Target, a universal stress protein from Burkholderiales: MYKRILVPLDGSRFSEEIIPYAAGLAAVHDTDLTFLRVVNTASRKDEAAAYVEQLASAWNARSLCVLAPGDVAQAVLKESDHKPITLLAMTSRGHSGLAEALLGSVAQRVMRDAGGPVLMYHPNGRHDPGHLPVQVNHVMLALDGGTPSETMAGDAARFAQWINADLEVVSVIGSPTAAEIGEASTGEMTSLESSYVRSRAHQLGKQYGVEVNWDTLHGDPAKAITEHVGSRHDIILAMTTRRQDALEAAVLGSVTASCLRTAGVPVLMRLP

Starting nanobody, numbered sequentially like the target: EVQLVESGGGLVQAGGSLRLSCVASGIDIKLNRVAWYRQPPGNERDWVATINTYNILVADSVKGRFTVSRDNAKNTLYLQMNSLEPEDTATYYCWDKSYVIWGQGTLVTVSS

Predicted structure:
């Protein structure tokens, strides 16, 4: 599937937190793993190059250091085009002021302009990335009460097949109102949703040649998905994003944004 | 089905110009990240230029000589190549990143 995994780094330990996952994904097929450091001033280039070279050596990865005055995000996107089948794997924030916004300015631009799936990780302040690649055994496709695009479901299934992981298809049933209880039981709603989720999981498994599991969850979508992930570290969550027109300030739906913030695992996502 | 078809390749003398076209069907290219790549004889595919909704990106090796544009009404991507050099000899491919599809390619030969 991918010929290269490209990891943009900004010199912060926050940006490094995705590296064990990226290395684990690269290890499955000995995929090219490249660390990218972009600087906007020439005086910083030697120090930045030394940083990324040392880090890449520790992970048996390649390093690139690029000088791009004025637009870090465009430099990242431009580098992703040098090899046509490149997965961008990055953190949602680095040194930028992320306290109020989930995505830093580079991550926002990448999500809008990448044209394909991006692997995104929300750093949680663990500053030891470890020395071991994470073996990802599961890709969880979350059907978040909206209609996920066929593109994202296909992306999740192809990704799971590519890394020899199984595909877990989950859907969240919200709590019924008193009127809904009067018309149908909670057990009947669960049975109907389970039939749809099972059928969809089997379709994806057959179409993409991937092992599938399925489940229905209850309650608030983001909380239910995050609790279903639990303390497992060998999972990548696959979710749809919301595309916005010109003047866009945010690129994620509320459920996807909450899962990225709280699930503690990487999220594979793209604009629909 | 989703398809990309390149055309406009041919033989041209050094210093000349060519305009390549990539006609898309089954997708709407105005919302996609679409690119030109080229494969010189016996070499790997090299990136040439990319256009998406917001930006145009051009490889340093062709800066100032090649431009990319699109005609949304015709669902067509263009590559205008000026001041052609023998090292621009390659098969030129159109690429759509969203659907992970290639066109069949069009050959450009630049003679000295």
């Amino acid at each position: 599937m991918y010929k290269r995994i490209l990891v943009p780094l900004d010199g912060s330990r926050f940006s490094e937190e995705i590296i064990p996952y990226a290395a684990g994904l690269a290890a499955v097929h000995d995929t090219d793993l490249t660390f990218l450091r972009v600087v906007n001033t020439a005086s910083r280039k030697d120090e930045a190059a030394a940083y990324v070279e040392q880090l890449a050596s520790a992970w048996n990865a390649r390093s690139l250091c690029v000088l791009a005055p004025g637009d870090v995000a465009q430099a990242v996107l431009k580098e992703s085009d040098h090899k046509p089948i490149t997965l961008l794997a990055m953190t949602s924030r680095g040194h930028s002021g992320l306290a109020e916004a989930l995505l830093g300015s580079v991550a926002q631009r990448v999500m809008r302009d990448a044209g394909g799936p991006v692997l995104m990780y929300h750093p949680n302040g663990r500053h030891d990335p470890g020395h071991l690649p994470v073996q990802v055994n599961h890709v969880m496709l979350a059907l978040d009460g909206g209609t996920p695009s066929e593109t994202m479901a296909g992306d999740a299934a192809r990704f799971a097949q590519w890394i020899n992981a199984d595909l877990e298809v989950v859907s969240v049933i919200g709590s019924p109102t008193a009127a809904e209880i009067g018309e149908a039981s909670t057990g009947e709603m669960t049975s109907l949703e389970s039939s749809y989720v099972r059928s969809r999981a089997h379709q994806l498994g057959k179409q993409y040649g991937v092992e599938v599991n399925w489940d229905t969850l209850h309650g608030d979508p983001a909380k239910a998905i995050t609790e279903h992930v639990g303390s497992r570290h060998d999972i990548i969550l696959a979710m749809t994003t919301r595309r916005q027109d010109a003047l866009e300030a945010a690129v994620l739906g509320s459920v996807t944004a909450s899962c990225l913030r709280t699930a503690g695992v990487p999220v594979l996502m793209r604009l629909p | 089905e989703v398809q990309l078809v390149e055309s406009g390749g041919g033989l041209v003398q050094a210093g000349g110009s060519l305009r390549l076209s990539c006609v898309a069907s089954g997708i709407d290219i105005k919302l996609n990240r679409v690119a030109w790549y080229r494969q010189p004889p016996g070499n790997e595919r090299d990136w040439v230029a990319t256009i998406n909704t917001y930006n145009i990106l051009v490889a340093d090796s062709v800066k100032g000589r090649f431009t990319v544009s699109r005609d949304n009404a015709k669902n067509t991507l263009y590559l205008q190549m000026n001041s052609l050099e023998p090292e621009d000899t390659a098969t030129y491919y159109c690429w759509d990143k969203s659907y992970v599809i290639w066109g069949q390619g069009t050959l450009v030969t630049v003679s000295s």

Nothing was tested at the bench, so all structures and effects on binding are a model's predictions.

## Round 1: V58->Y and V100->F

With V58->Y in CDR2 and V100->F in CDR3, the binder outperformed the starting design in silico and became the baseline. V100 had made no stable contact, whereas the larger phenyl ring reached the target's M1, Y2, I85 and P117, a largely nonpolar patch suited to an aromatic side chain. Y58, like the valine before it, only grazed target K78. The binder's N52 and N55 lost their hydrogen bonds to target D113. The new packing probably outweighed that loss, although neither mutation was tested alone.

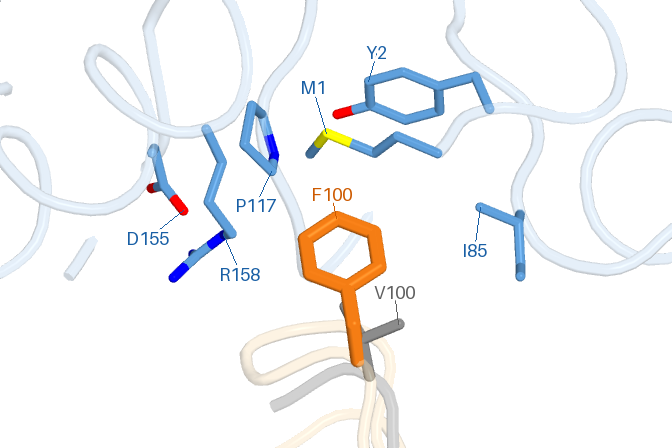
V100->F beside target M1, Y2, I85 and P117, with the old side chain gray, the new one orange and target residues blue. Only one of the repeated predictions is pictured each time, with dashes for its possible hydrogen bonds; the text follows the consensus of the predictions, so the two can differ.

## Round 2: Y58->R and K97->T

Y58->R, paired with K97->T in CDR3, left predicted affinity about the same, and the baseline stayed. Position 58 still only brushed target K78. Threonine kept K97's packing against target G115 but gave up its salt bridge to D81 and its hydrogen bond to the A114 backbone. Meanwhile, the binder's R33 and N52 gained hydrogen bonds to the target backbone at L77 and D113, respectively, which may have compensated.

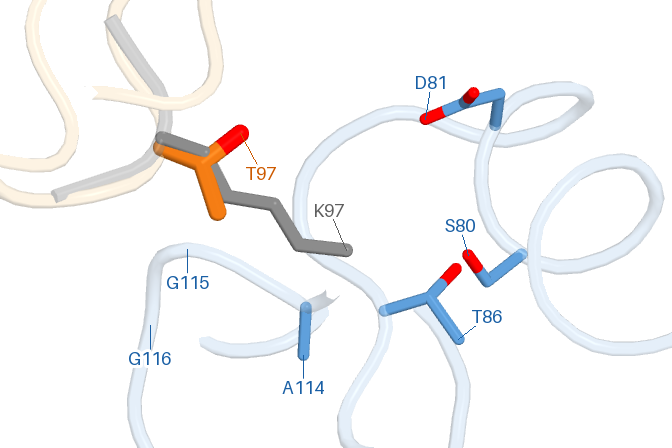
K97->T near target D81, A114 and G115.

## Round 3: S98->N and F100->E

The CDR3 mutations S98->N and F100->E made the binder far less likely to bind, by the model, and were dropped. No reliable pose emerged. In the baseline, S98 hydrogen-bonded to target G115 and R270, while F100 covered the nonpolar patch. Burying a carboxylate there would mean stripping away its water, a plausible cost, though this round could not separate the mutations.

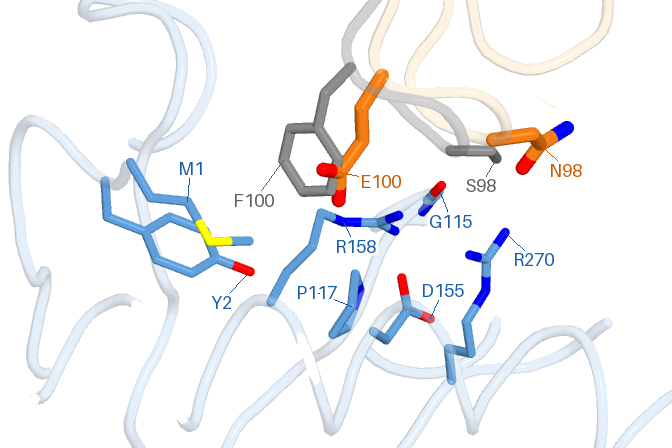
S98->N and F100->E overlaid on the baseline pose, near target M1, Y2, G115, P117 and R270.

## Round 4: R33->M and K97->V

R33->M in CDR1, together with K97->V, was expected to reduce affinity sharply, so neither was kept. The model could not place this variant with confidence. R33 had hydrogen-bonded to the backbone of target D113, and K97 had paired with target D81. Both replacements removed a positive charge and hydrogen-bond donors from beside these acidic residues. Since round 2 had tolerated losing the lysine, suspicion fell on losing R33, or both charges at once.

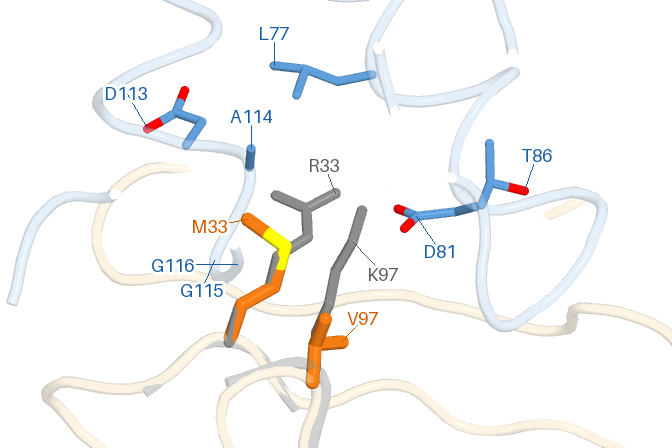
R33->M and K97->V overlaid on the baseline pose, near target D81, D113 and G115.

## Round 5: L57->A and F100->Y

The variant carrying L57->A in CDR2 and F100->Y underperformed badly in silico and was set aside. It had no dependable pose. Alanine shortened a side chain that had rested on target Q74, and tyrosine added a hydroxyl to the ring lying on the nonpolar patch. That hydroxyl may have been hard to accommodate, but the contacts did not explain so large a drop.

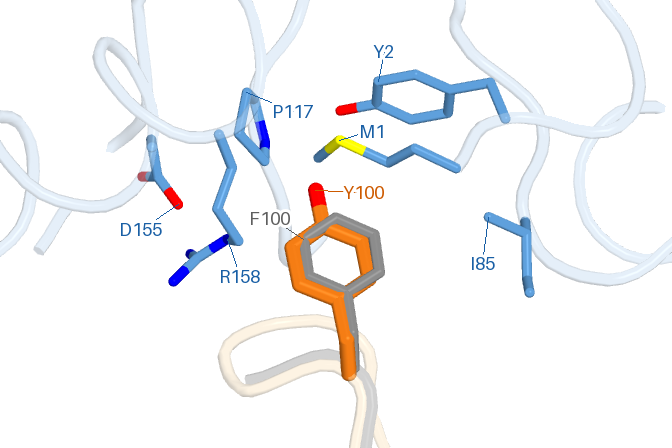
F100->Y overlaid on the baseline pose, near target M1, Y2, I85 and P117.

## Round 6: N52->H and S98->N

N52->H in CDR2 and S98->N were together expected to enhance affinity, and both entered the baseline. Histidine packed against target D113, which N52 had hardly reached. N98 retained a hydrogen bond to the target's G115 backbone and added packing there; its own backbone still bonded to target R270, though serine's side-chain bond was gone. Glycine leaves its backbone accessible, which suits a compact polar partner. The gain came despite binder K97 losing its salt bridge to target D81. N98's acceptance here also pointed to glutamate as the problem in round 3.

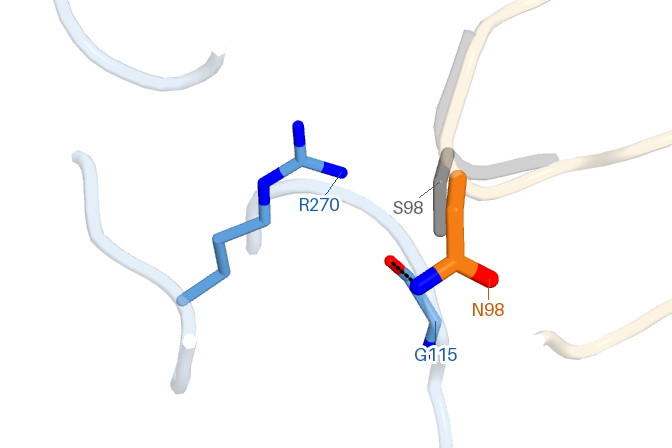
S98->N beside target G115 and R270.

## Round 7: R33->H and N55->I

Combining R33->H with N55->I in CDR2 left the binder less likely to bind, by the model, and the baseline stood. R33 had by now spanned target D81 and D113, with a salt bridge to the former and a hydrogen bond to the latter's backbone. The shorter, mostly neutral histidine only packed on target G115, and the binder's H52 and N98 lost their packing too. New contacts from I55 to target Q74 and from binder Y54 to target R112 apparently could not make up the difference.

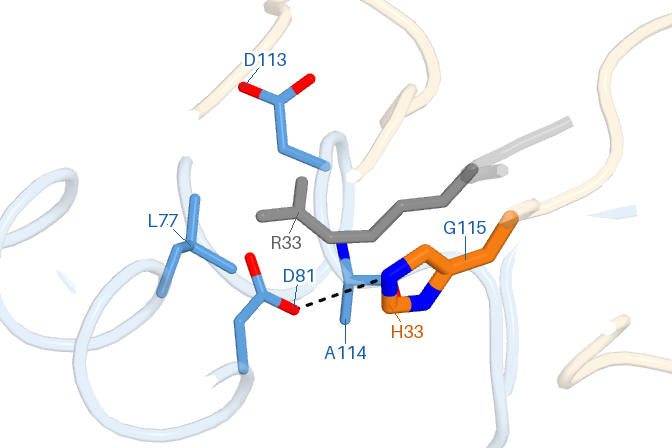
R33->H near target D81, D113 and G115.

## Round 8: R33->L and F100->P

R33->L with F100->P was expected to reduce affinity greatly, and the pair was discarded. The binder moved to a different pose, where L33 skimmed target G145 and G146, and P100 met target A184 and M189. Leucine could not reproduce arginine's polar bonds, and proline lacked the broad aromatic face, so the original site had probably lost two anchors together.

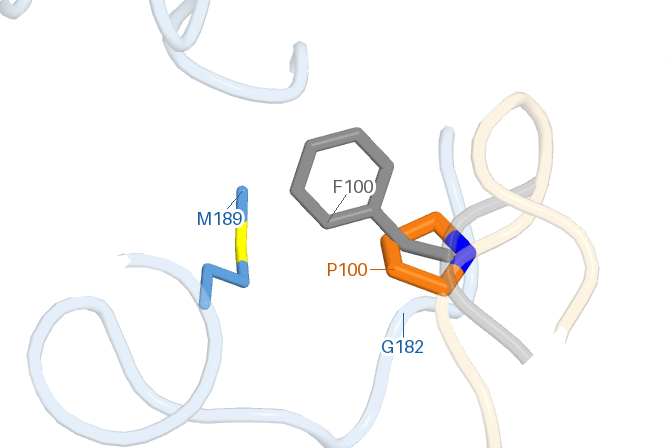
F100->P near target G182 and M189, with the old binder overlaid on the new pose.

## Round 9: L57->P and F100->E

In silico, L57->P plus F100->E underperformed the baseline by a wide margin and went no further. No convincing complex was predicted. L57 had packed on target Q74 and K78, and proline may have distorted the binder's backbone there. Glutamate again put a charge where the ring had covered target M1, Y2 and P117.

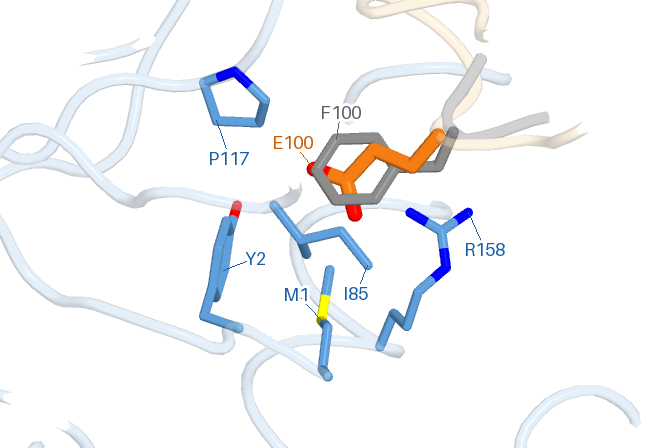
F100->E overlaid on the baseline pose, near target M1, Y2 and P117.

## Round 10: N55->S and L57->S

The CDR2 pair N55->S and L57->S made the binder more likely to bind, by the model, and was carried forward. S55 stayed at the fringe of target Q74. S57 kept leucine's contact with target K78 but not with Q74, and binder D60 lost its salt bridge to K78. These contacts did not account for the gain, though small hydroxyl side chains may suit this polar helix surface. Leucine's bulk was evidently dispensable, making F100->Y the stronger suspect in round 5.

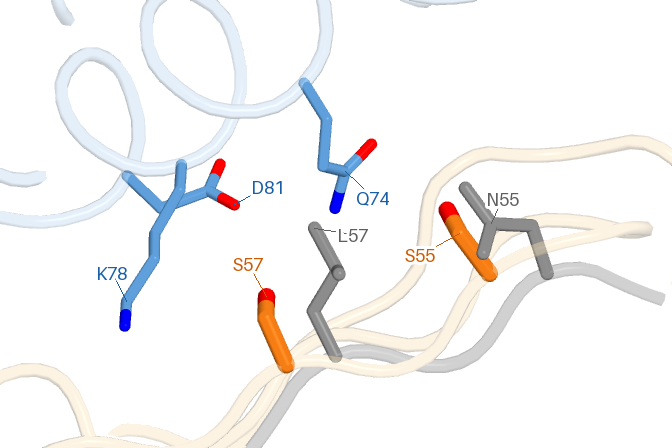
N55->S and L57->S beside target Q74, K78 and D81.

## Round 11: N32->R and F100->E

N32->R in CDR1, alongside F100->E, was expected to reduce affinity steeply and was not adopted. The predicted pose was unreliable. N32 had no lasting target contact to lose, whereas F100 had covered the nonpolar patch. Glutamate at 100 had now fared poorly with three different partner mutations, making it the likely common cause.

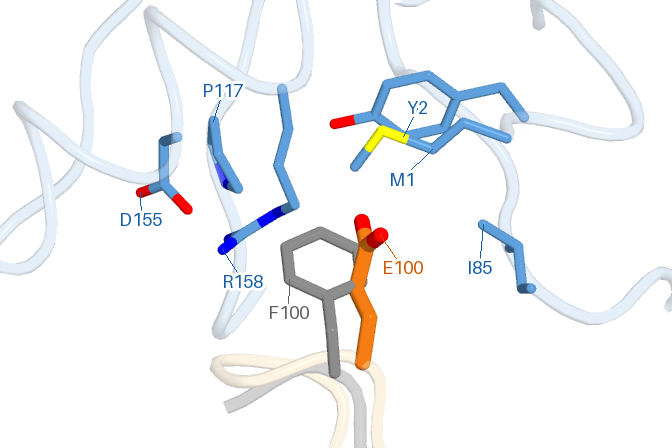
F100->E overlaid on the baseline pose, near target M1, Y2, I85 and P117.

## Round 12: H52->N and F100->Q

With H52->N and F100->Q, the binder heavily underperformed in silico, leaving the baseline unchanged. N52 still packed on target D113, but Q100 made only glancing contact with target M1, Y2, P117 and R158. Binder R33 lost its hold on target D81, D113 and A114, bonding to the R112 backbone instead. Because glutamine is neutral, the result suggested that the patch needed nonpolar packing, and that avoiding a charge was not enough.

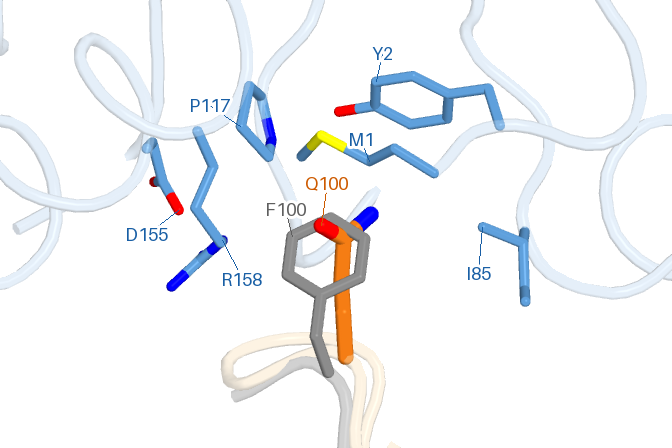
F100->Q near target M1, Y2, P117 and R158.

## Round 13: H52->S and Y99->S

H52->S, with Y99->S in CDR3, outperformed the baseline in silico and replaced it. Serine's hydroxyl hydrogen-bonded to target D113, where histidine had only packed. Binder R33 gained a salt bridge to that aspartate, and binder Y54 settled against target R112 and D113, perhaps because the smaller residue at 52 made room. Position 99 had no persistent contact before or after, so its share of the gain was unclear.

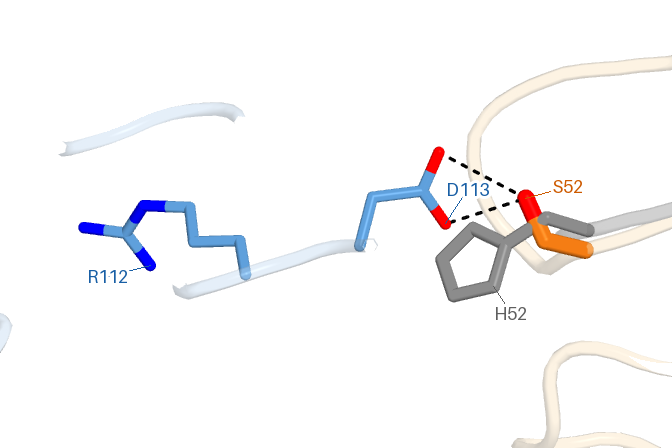
H52->S beside target R112 and D113.

## Round 14: T50->Y and Y54->L

The CDR2 mutations T50->Y and Y54->L left the binder much less likely to bind, by the model, and were rejected. No trustworthy pose was found. T50 had fitted against target D81 and hydrogen-bonded to it, a spot tyrosine might overcrowd. Leucine removed the ring that had lain on target R112 and D113. Either change could have been responsible.

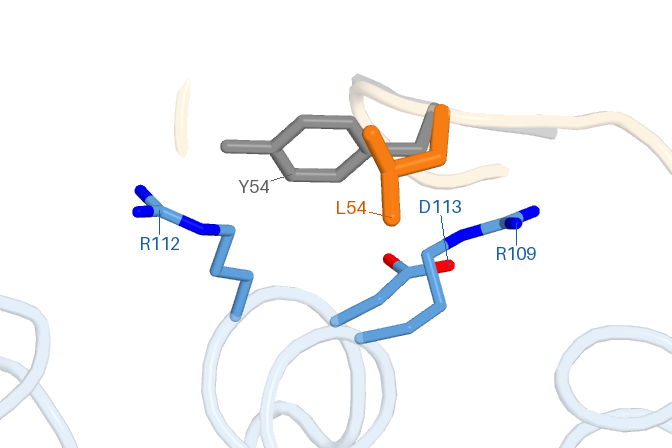
Y54->L overlaid on the baseline pose, near target R109, R112 and D113.

## The final design and the target's preferences

The best design came from round 13: EVQLVESGGGLVQAGGSLRLSCVASGIDIKLNRVAWYRQPPGNERDWVATISTYSISYADSVKGRFTVSRDNAKNTLYLQMNSLEPEDTATYYCWDKNSFIWGQGTLVTVSS

It carried N52->S, N55->S, L57->S, V58->Y, S98->N, Y99->S and V100->F, and far outperformed the starting nanobody in silico, with a confidently modelled interface.

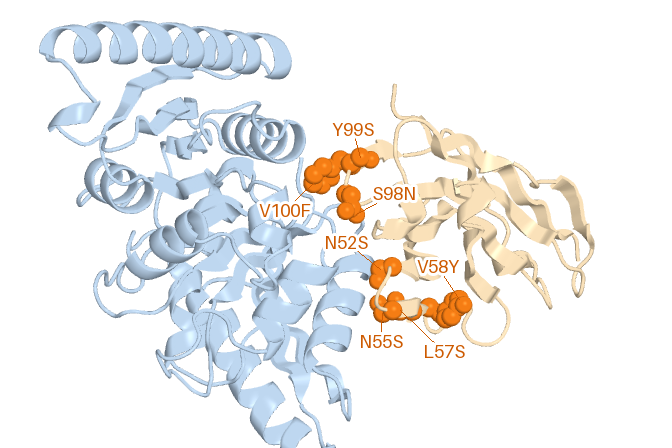
The final complex, with the target pale blue, the binder pale orange and side chains differing from the start as orange spheres.

The predictions favored two main anchors on the binder: phenylalanine at 100 on the target's nonpolar M1, Y2 and P117, and arginine at 33 bridging the target's acidic D81 and D113. Around them, they favored small hydrogen-bonding side chains, with T50 on target D81, S52 and S55 on D113, and N98 on the G115 backbone. Binder Y54 lay against target R112, and S57 against K78. The binder's Y37, W47, W95 and W102, never mutated, supplied aromatic packing along the target's K78 to I85 stretch. Binder positions 58 and 97 appeared more forgiving.

Since mutations always came in pairs, the warnings remain inferences. The predictions argued against polar or charged groups at binder position 100, even tyrosine's hydroxyl, against proline at 57 or 100, against replacing R33, and against combining a bulky residue at 50 with loss of the ring at 54.